Researcher: The target is a phage tail assembly protein from Pseudomonadota.

Target sequence: MAETATQKPGVLKEVKLPSGAQAIFYRRKGVALINAQRKAGGDSSRVAFALLSEIVEVDGKPCLMEDFDEMDLFDVMRLSEELGELGKSGQTPKP

Starting minibinder sequence: SKEEIEKIKKEAEDVKDKVEKKIKELENDEDGDEDLNKRLIKALKSASKKMQKAVKDFEDDPSNFFYYIQTLAYFGQLMKILKN

Backbone model:
């Protein structure tokens, strides 16, 4: 029986977006990138949104690649920035 | 792959040129929202610089998917700004 809530390792980070929405970035395996490339259909400019759709939930809800087209400009800019920073420090929970 | 590196390099050069053009448009936009335009110019400059670095890092080490993902992320950020 666990008396203490333990932070799950599936969450890389949580980000409060400029609009006030809450984004959660999940740890994903390499297949997420392959899936994103397939969803983007060879359009390199769309792969980022497809990858975000594999990694991120906004306000507890999964996103489709197309949702980012209608999302607030500054929210998308922040999500894209945070995506680019994920591997920089090896974003791992401390043991 | 070699084809993916060349594709990304070409696309990054095209985006760089569009970013430079957009920055000039925003700098010359006397009727627009000055604070928004300054914020967009700052974002364009920062993301373009980071994109160019990520592309070079990926070219130098193509097996490192971190650099590839960085390049894609900055692509997405820049294209979102450019479409507005």
């Amino acid at each position: 029986m666990a008396e203490t809530a333990t932070q799950k390792p599936g969450v890389l980070k949580e980000v409060k977006l400029p609009s006030g929405a809450q984004a959660i970035f999940y740890r994903r395996k390499g297949v997420a990138l392959i899936n994103a490339q397939r969803k983007a259909g060879g359009d390199s400019s769309r792969v980022a949104f497809a990858l975000l759709s594999e990694i991120v939930e906004v306000d507890g809800k999964p996103c489709l690649m197309e949702d980012f087209d209608e999302m607030d400009l500054f929210d998308v800019m922040r999500l894209s920035e945070e995506l680019g920073e994920l591997g920089k420090s090896g974003q791992t929970p401390k043991p | 792959s070699k084809e993916e590196i060349e594709k990304i390099k070409k696309e990054a050069e095209d985006v760089k040129d569009k970013v430079e053009k957009k920055i000039k448009e925003l700098e010359n936009d006397e009727d627009g929202d000055e604070d928004l335009n300054k914020r967009l110019i700052k974002a364009l400059k920062s993301a373009s610089k980071k994109m160019q670095k990520a592309v070079k890092d990926f070219e130098d080490d193509p097996s490192n998917f971190f650099y590839y993902i960085q390049t894609l992320a900055y692509f997405g950020q820049l294209m979102k700004i450019l479409k507005n």

Modeller: Every verdict on binding here is computed from the interface of a predicted structure, with nothing measured.

Researcher: What does F75W/K80G, in the binder's third helix, do?

Modeller: It underperforms the starting design in silico and is dropped. Binder F75 originally rests against target S44, while K80 lies along target F49, L73 and V76 and hydrogen-bonds to the backbone of F68, D69 and M71. The mutant has no reliably predicted placement. Glycine gives up both lysine's hydrocarbon stem and its amino group, a plausible cost, but the bulky tryptophan may also contribute.

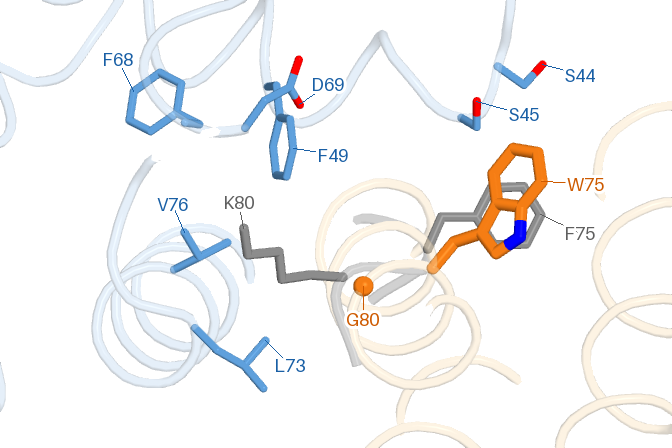
K80G and F75W near target S44, F49, D69 and L73, with old side chains gray, new ones orange and target residues blue. These views use one predicted model apiece and draw its polar contacts as dashes; some don't hold up in repeat predictions, and the text doesn't count them.

Researcher: And A73F, in the same helix?

Modeller: It is predicted to destabilize the complex severely, so the starting design stays. Binder A73 sits against target L83, and with phenylalanine no dependable binding arrangement emerges. Probably there is room for a methyl group but not a ring.

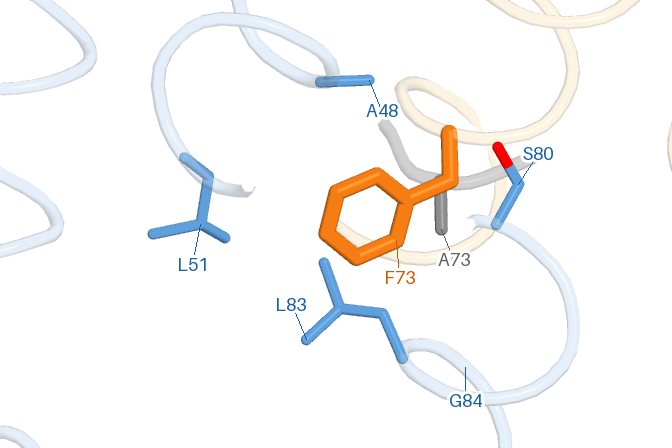
A73F with target A48, L51, S80, L83 and G84.

Researcher: How about A43R/Q77H, spanning helices two and three?

Modeller: This mutant underperforms badly in silico and is discarded. Binder A43 only grazes target M77, while Q77 packs against it. After the replacements, the binder's position is uncertain. A long arginine or a rigid histidine ring might crowd that methionine, but their effects cannot be separated.

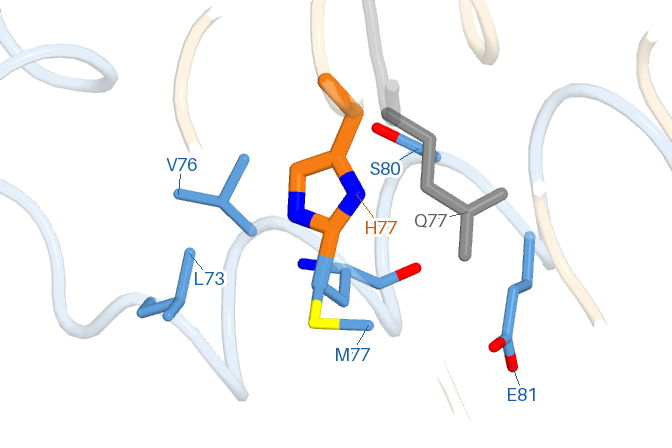
Q77H with target L73, V76, M77, S80 and E81.

Researcher: What happens with Y68D/L72V in helix three?

Modeller: The pair is predicted to destabilize the complex, and neither is kept. Binder Y68 leans on target L33 and hydrogen-bonds to Q37, whereas the short aspartate hardly reaches either. Binder V72 retains leucine's contact with target V47 and adds A48, and binder F66 picks up target G90. Losing the tyrosine looks like the likelier cost.

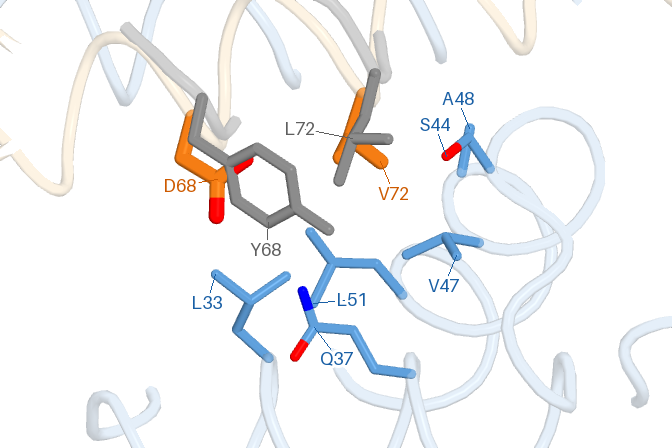
L72V and Y68D with target L33, Q37, V47 and A48.

Researcher: What about R39M in helix two?

Modeller: Predicted stability is essentially unchanged, so arginine stays. Both side chains lie against target F74, suggesting that this contact needs a nonpolar stretch more than a charge. Elsewhere, binder K7 loses its hydrogen bond to the backbone of target G42, without evident cost.

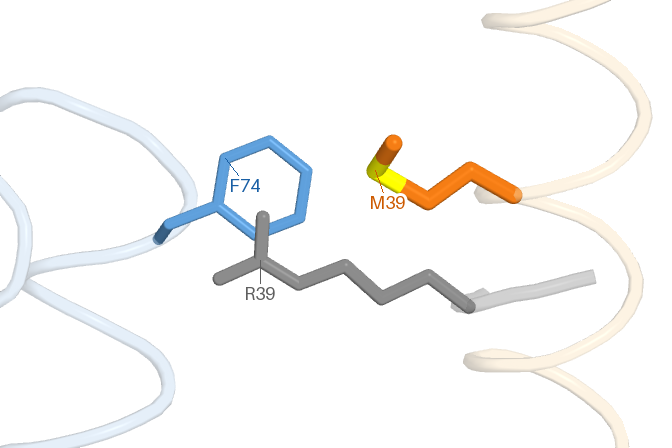
R39M beside target F74.

Researcher: How does F66N/Q77K, in helix three, fare?

Modeller: It is predicted to stabilize the complex greatly and becomes the best design so far. Binder F66 lies against target G87 and K88; asparagine keeps G87 and hydrogen-bonds to T92 in the target's terminal loop. Binder K77 keeps glutamine's packing against target M77, adds S80 and forms a backbone hydrogen bond with that serine.

Binder I69 also gains target L33 and T92, although binder Q70 stops packing against target G84 and binder K50 approaches the like-charged target K88. A small amide may suit the polar loop, and lysine's long stem the methionine, but neither replacement can take the credit alone.

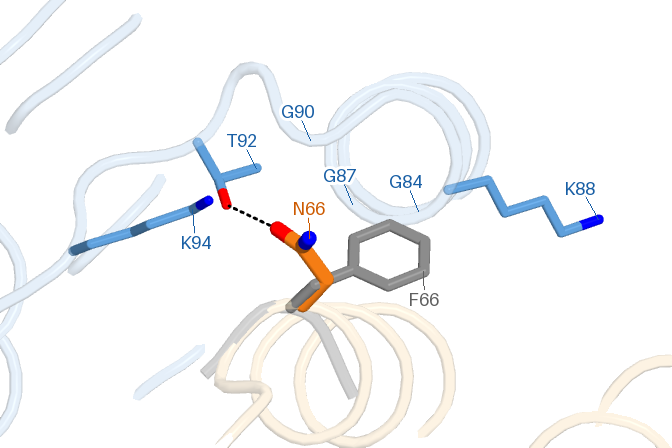
F66N with target G87, K88, G90 and T92.

Researcher: On that background, what does E34P/F75Y do?

Modeller: It outperforms the best design so far in silico, and both replacements carry forward. Binder position 34, in helix two, has no lasting target contact either way. In helix three, Y75 keeps phenylalanine's contact with target S44 and extends to S45. Meanwhile binder Y68 slips off target L33, and binder K77 loses its backbone bond to target S80. A hydroxyl-bearing ring may suit the two serines, though proline could be acting through the binder's shape.

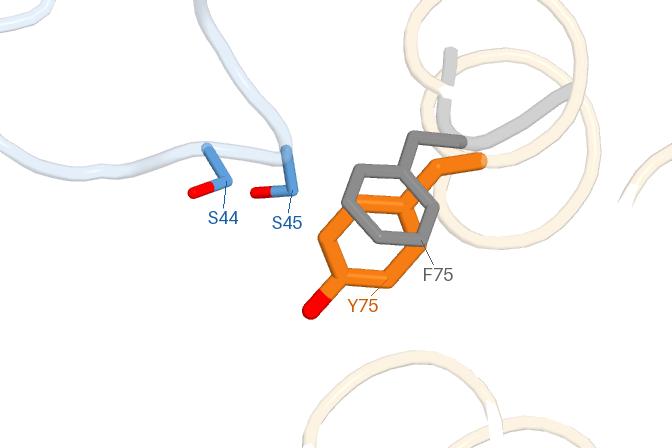
F75Y beside target S44 and S45.

Researcher: And L72F/K80I, both in helix three?

Modeller: The mutant underperforms in silico and is set aside. Binder F72 touches target S44 and V47, just as leucine does. I80 preserves packing against target L73 and V76 but lacks lysine's hydrogen bonds to the backbone of target F68 and D69. Binder F65 takes over target L33 from I69, and binder K83 gains a salt bridge with target D69. The missing hydrogen bonds may outweigh that gain, though the larger ring could also matter.

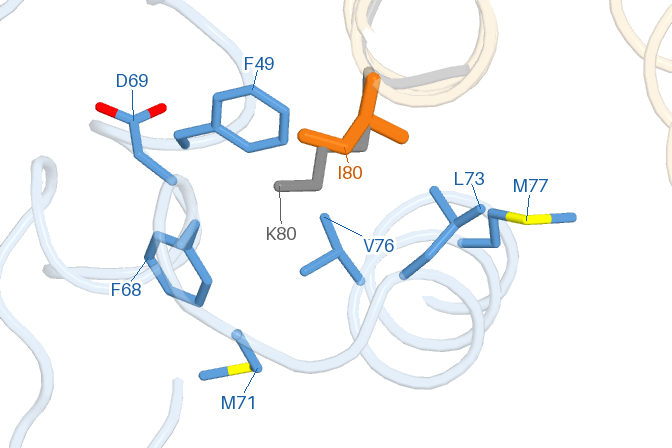
K80I with target F68, D69, L73 and V76.

Researcher: What does Y75R do by itself?

Modeller: Arginine is predicted to destabilize the complex, so tyrosine remains. The ring's packing against target S44 and S45 gives way to a hydrogen bond with the S44 backbone. Binder Y68 regains target L33, but binder K7 loses its bond to target G42 and binder L72 leaves target S44. Covering these serines with a ring seems worth more than the new bond.

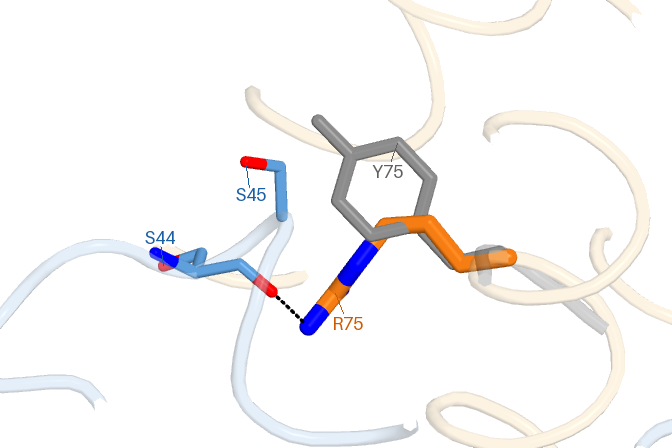
Y75R beside target S44 and S45.

Researcher: How about E11Y/G76Y, in helices one and three?

Modeller: In silico it underperforms by a wide margin and is not kept. Binder E11 hydrogen-bonds to target S44, and G76 lightly brushes target S45, A48, F49 and S80. The mutant cannot be placed with confidence. Glycine may let helix three approach closely where a tyrosine would wedge it away, but replacing E11 could hurt too.

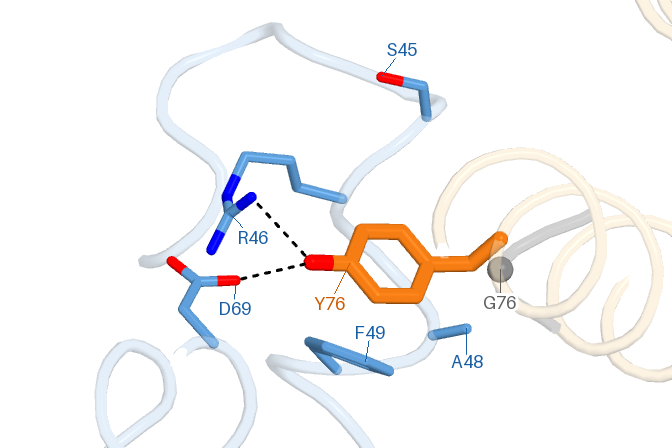
G76Y with target S45, R46, A48, F49 and D69.

Researcher: What comes of K7W in helix one?

Modeller: It is predicted to destabilize the complex, and lysine is retained. Binder K7 hydrogen-bonds to the backbone of target G42, in a loop; tryptophan instead settles against target S44 and V47. Binder E11 gains packing against S44 while L72 loses it, and binder Y68 regains target L33. The ring may be displacing useful contacts, since losing the G42 bond carries no evident penalty in R39M.

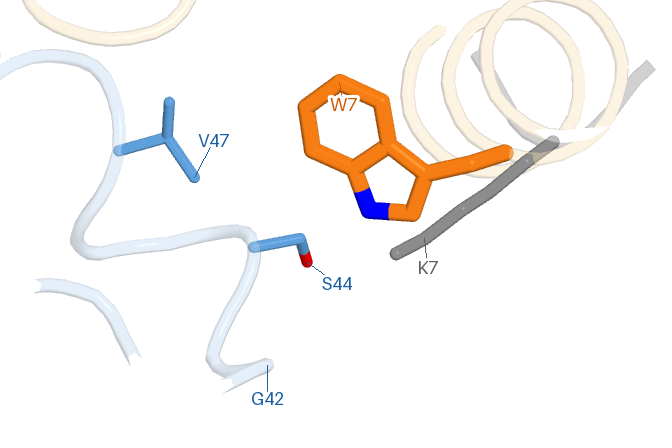
K7W with target G42, S44 and V47.

Researcher: And I69T in helix three?

Modeller: It heavily underperforms the best design so far in silico, so isoleucine stays. Binder I69 nestles among target L33, L51, L83, T92 and P93. Threonine holds only L83, and binder L72 also loses target S44. This leucine-rich patch apparently needs a larger, fully nonpolar side chain.

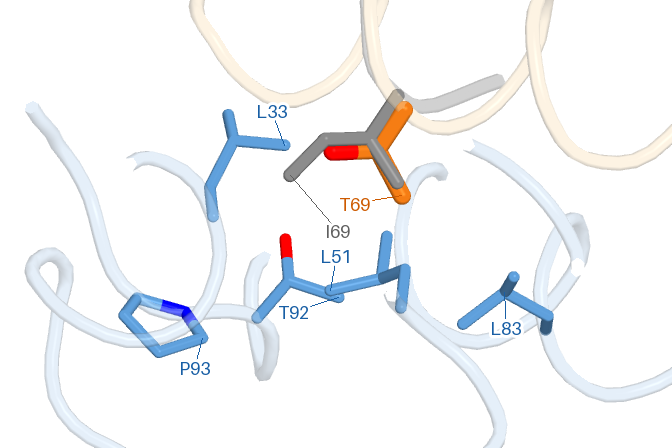
I69T with target L33, L51, L83, T92 and P93.

Researcher: Next door, what does Y68L do?

Modeller: It is predicted to destabilize the complex sharply and is dropped. Binder Y68 hydrogen-bonds to target Q37, which leucine scarcely reaches, and binder L72 again loses target S44. Together with the mutant carrying Y68D, this suggests that the position needs both tyrosine's length and its polar tip.

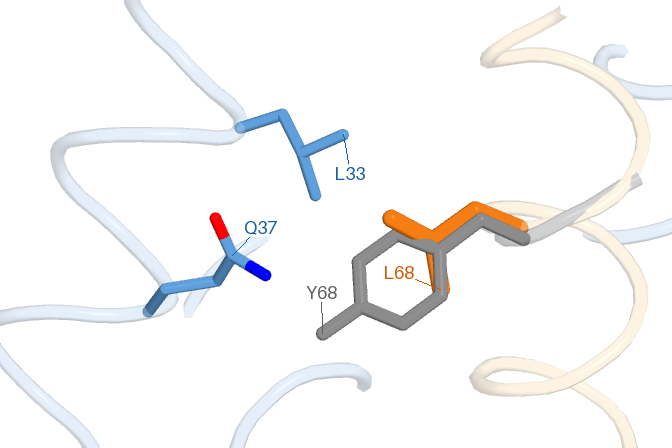
Y68L beside target L33 and Q37.

Researcher: What about L40Y/A73P, in helices two and three?

Modeller: The pair underperforms drastically in silico, and neither is adopted. Binder L40 rests on target F74 and binder A73 on target L83, but the mutant yields no trustworthy arrangement. Proline lacks the backbone NH needed in mid-helix and may distort it, while tyrosine may crowd F74. Either could be responsible.

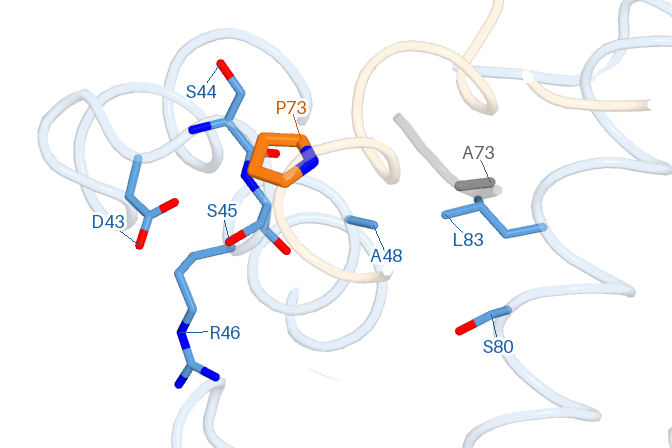
A73P, laid onto the earlier design's pose, with target A48, S80 and L83.

Researcher: How does L72I fare?

Modeller: It is predicted to stabilize the complex and becomes the best design so far. Binder L72 touches target S44 and V47, whereas isoleucine touches V47 and A48, and binder Y68 returns to target L33. The two side chains are the same size, so branching nearer the backbone probably fits this nonpolar stretch of target helix better. Valine reaches the same pair, and Y68D may mask any benefit in that mutant.

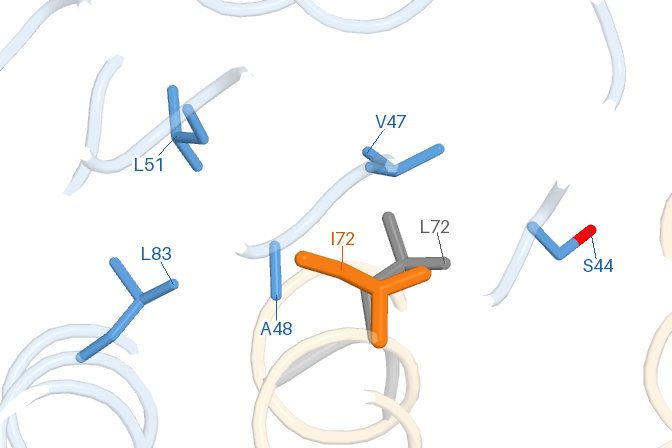
L72I with target S44, V47, A48 and L51.

Researcher: And D60K/N84Q?

Modeller: It performs about the same in silico and is not carried forward. Binder position 60, in helix two, makes no persistent target contact with either charge. At the binder's tail, asparagine and glutamine both touch target L73, so the longer amide appears to add little.

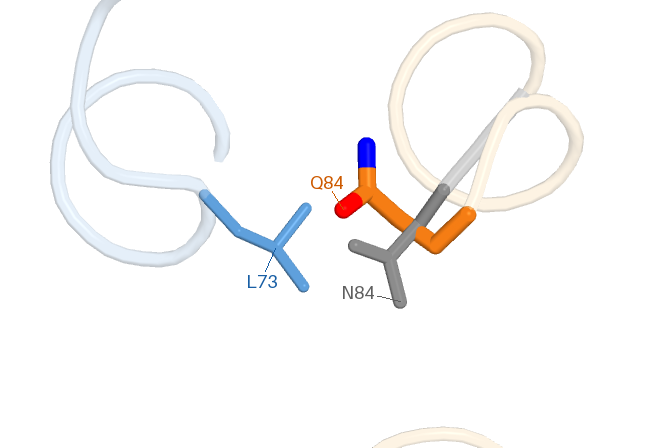
N84Q beside target L73.

Researcher: Which design is best overall?

Modeller: The one carrying E34P/F66N/L72I/F75Y/Q77K. It far outperforms the starting design in silico, and its interface is predicted with confidence.

Final sequence: SKEEIEKIKKEAEDVKDKVEKKIKELENDEDGDPDLNKRLIKALKSASKKMQKAVKDFEDDPSNFNYYIQTIAYYGKLMKILKN

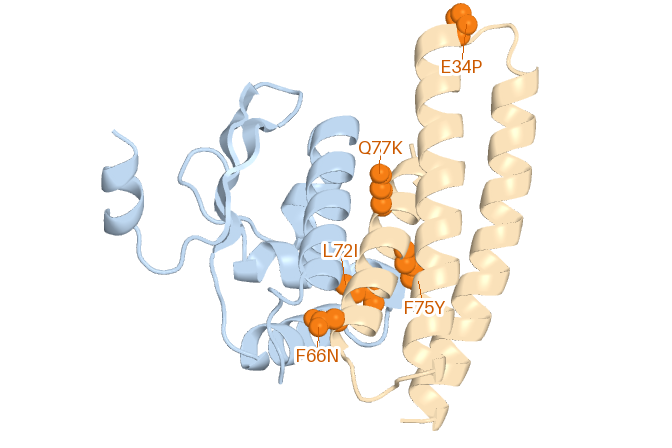
The whole final complex, with the target pale blue, the binder pale orange and side chains that differ from the start as orange spheres.

Researcher: What does this target want from a binder?

Modeller: The predictions favor an interface carried by the binder's third helix. At its center are branched nonpolar side chains: I69 against target L33, L51 and L83, and I72 against target V47 and A48. Small binder residues A73 and G76 appear to allow a close approach.

Around that center, they favor side chains that combine packing with a polar end. Binder Y68 bonds to target Q37, and binder Y75 covers target S44 and S45. On the evidence of paired replacements only, binder N66 suits target T92, binder K77 lies along target M77 and forms a salt bridge with E81, and binder K80 reaches the backbone of target F68 and D69. From the other helices, binder L36, R39 and L40 pack around target F74, while binder K7 and E11 hydrogen-bond to target G42 and S44, respectively.

The predictions argue against bulk at binder position 73, shorter side chains at 68 or 69, arginine at 75 and tryptophan at 7. Less certainly, they also disfavor bulk at 76, proline in the middle of helix three and the loss of lysine at 80.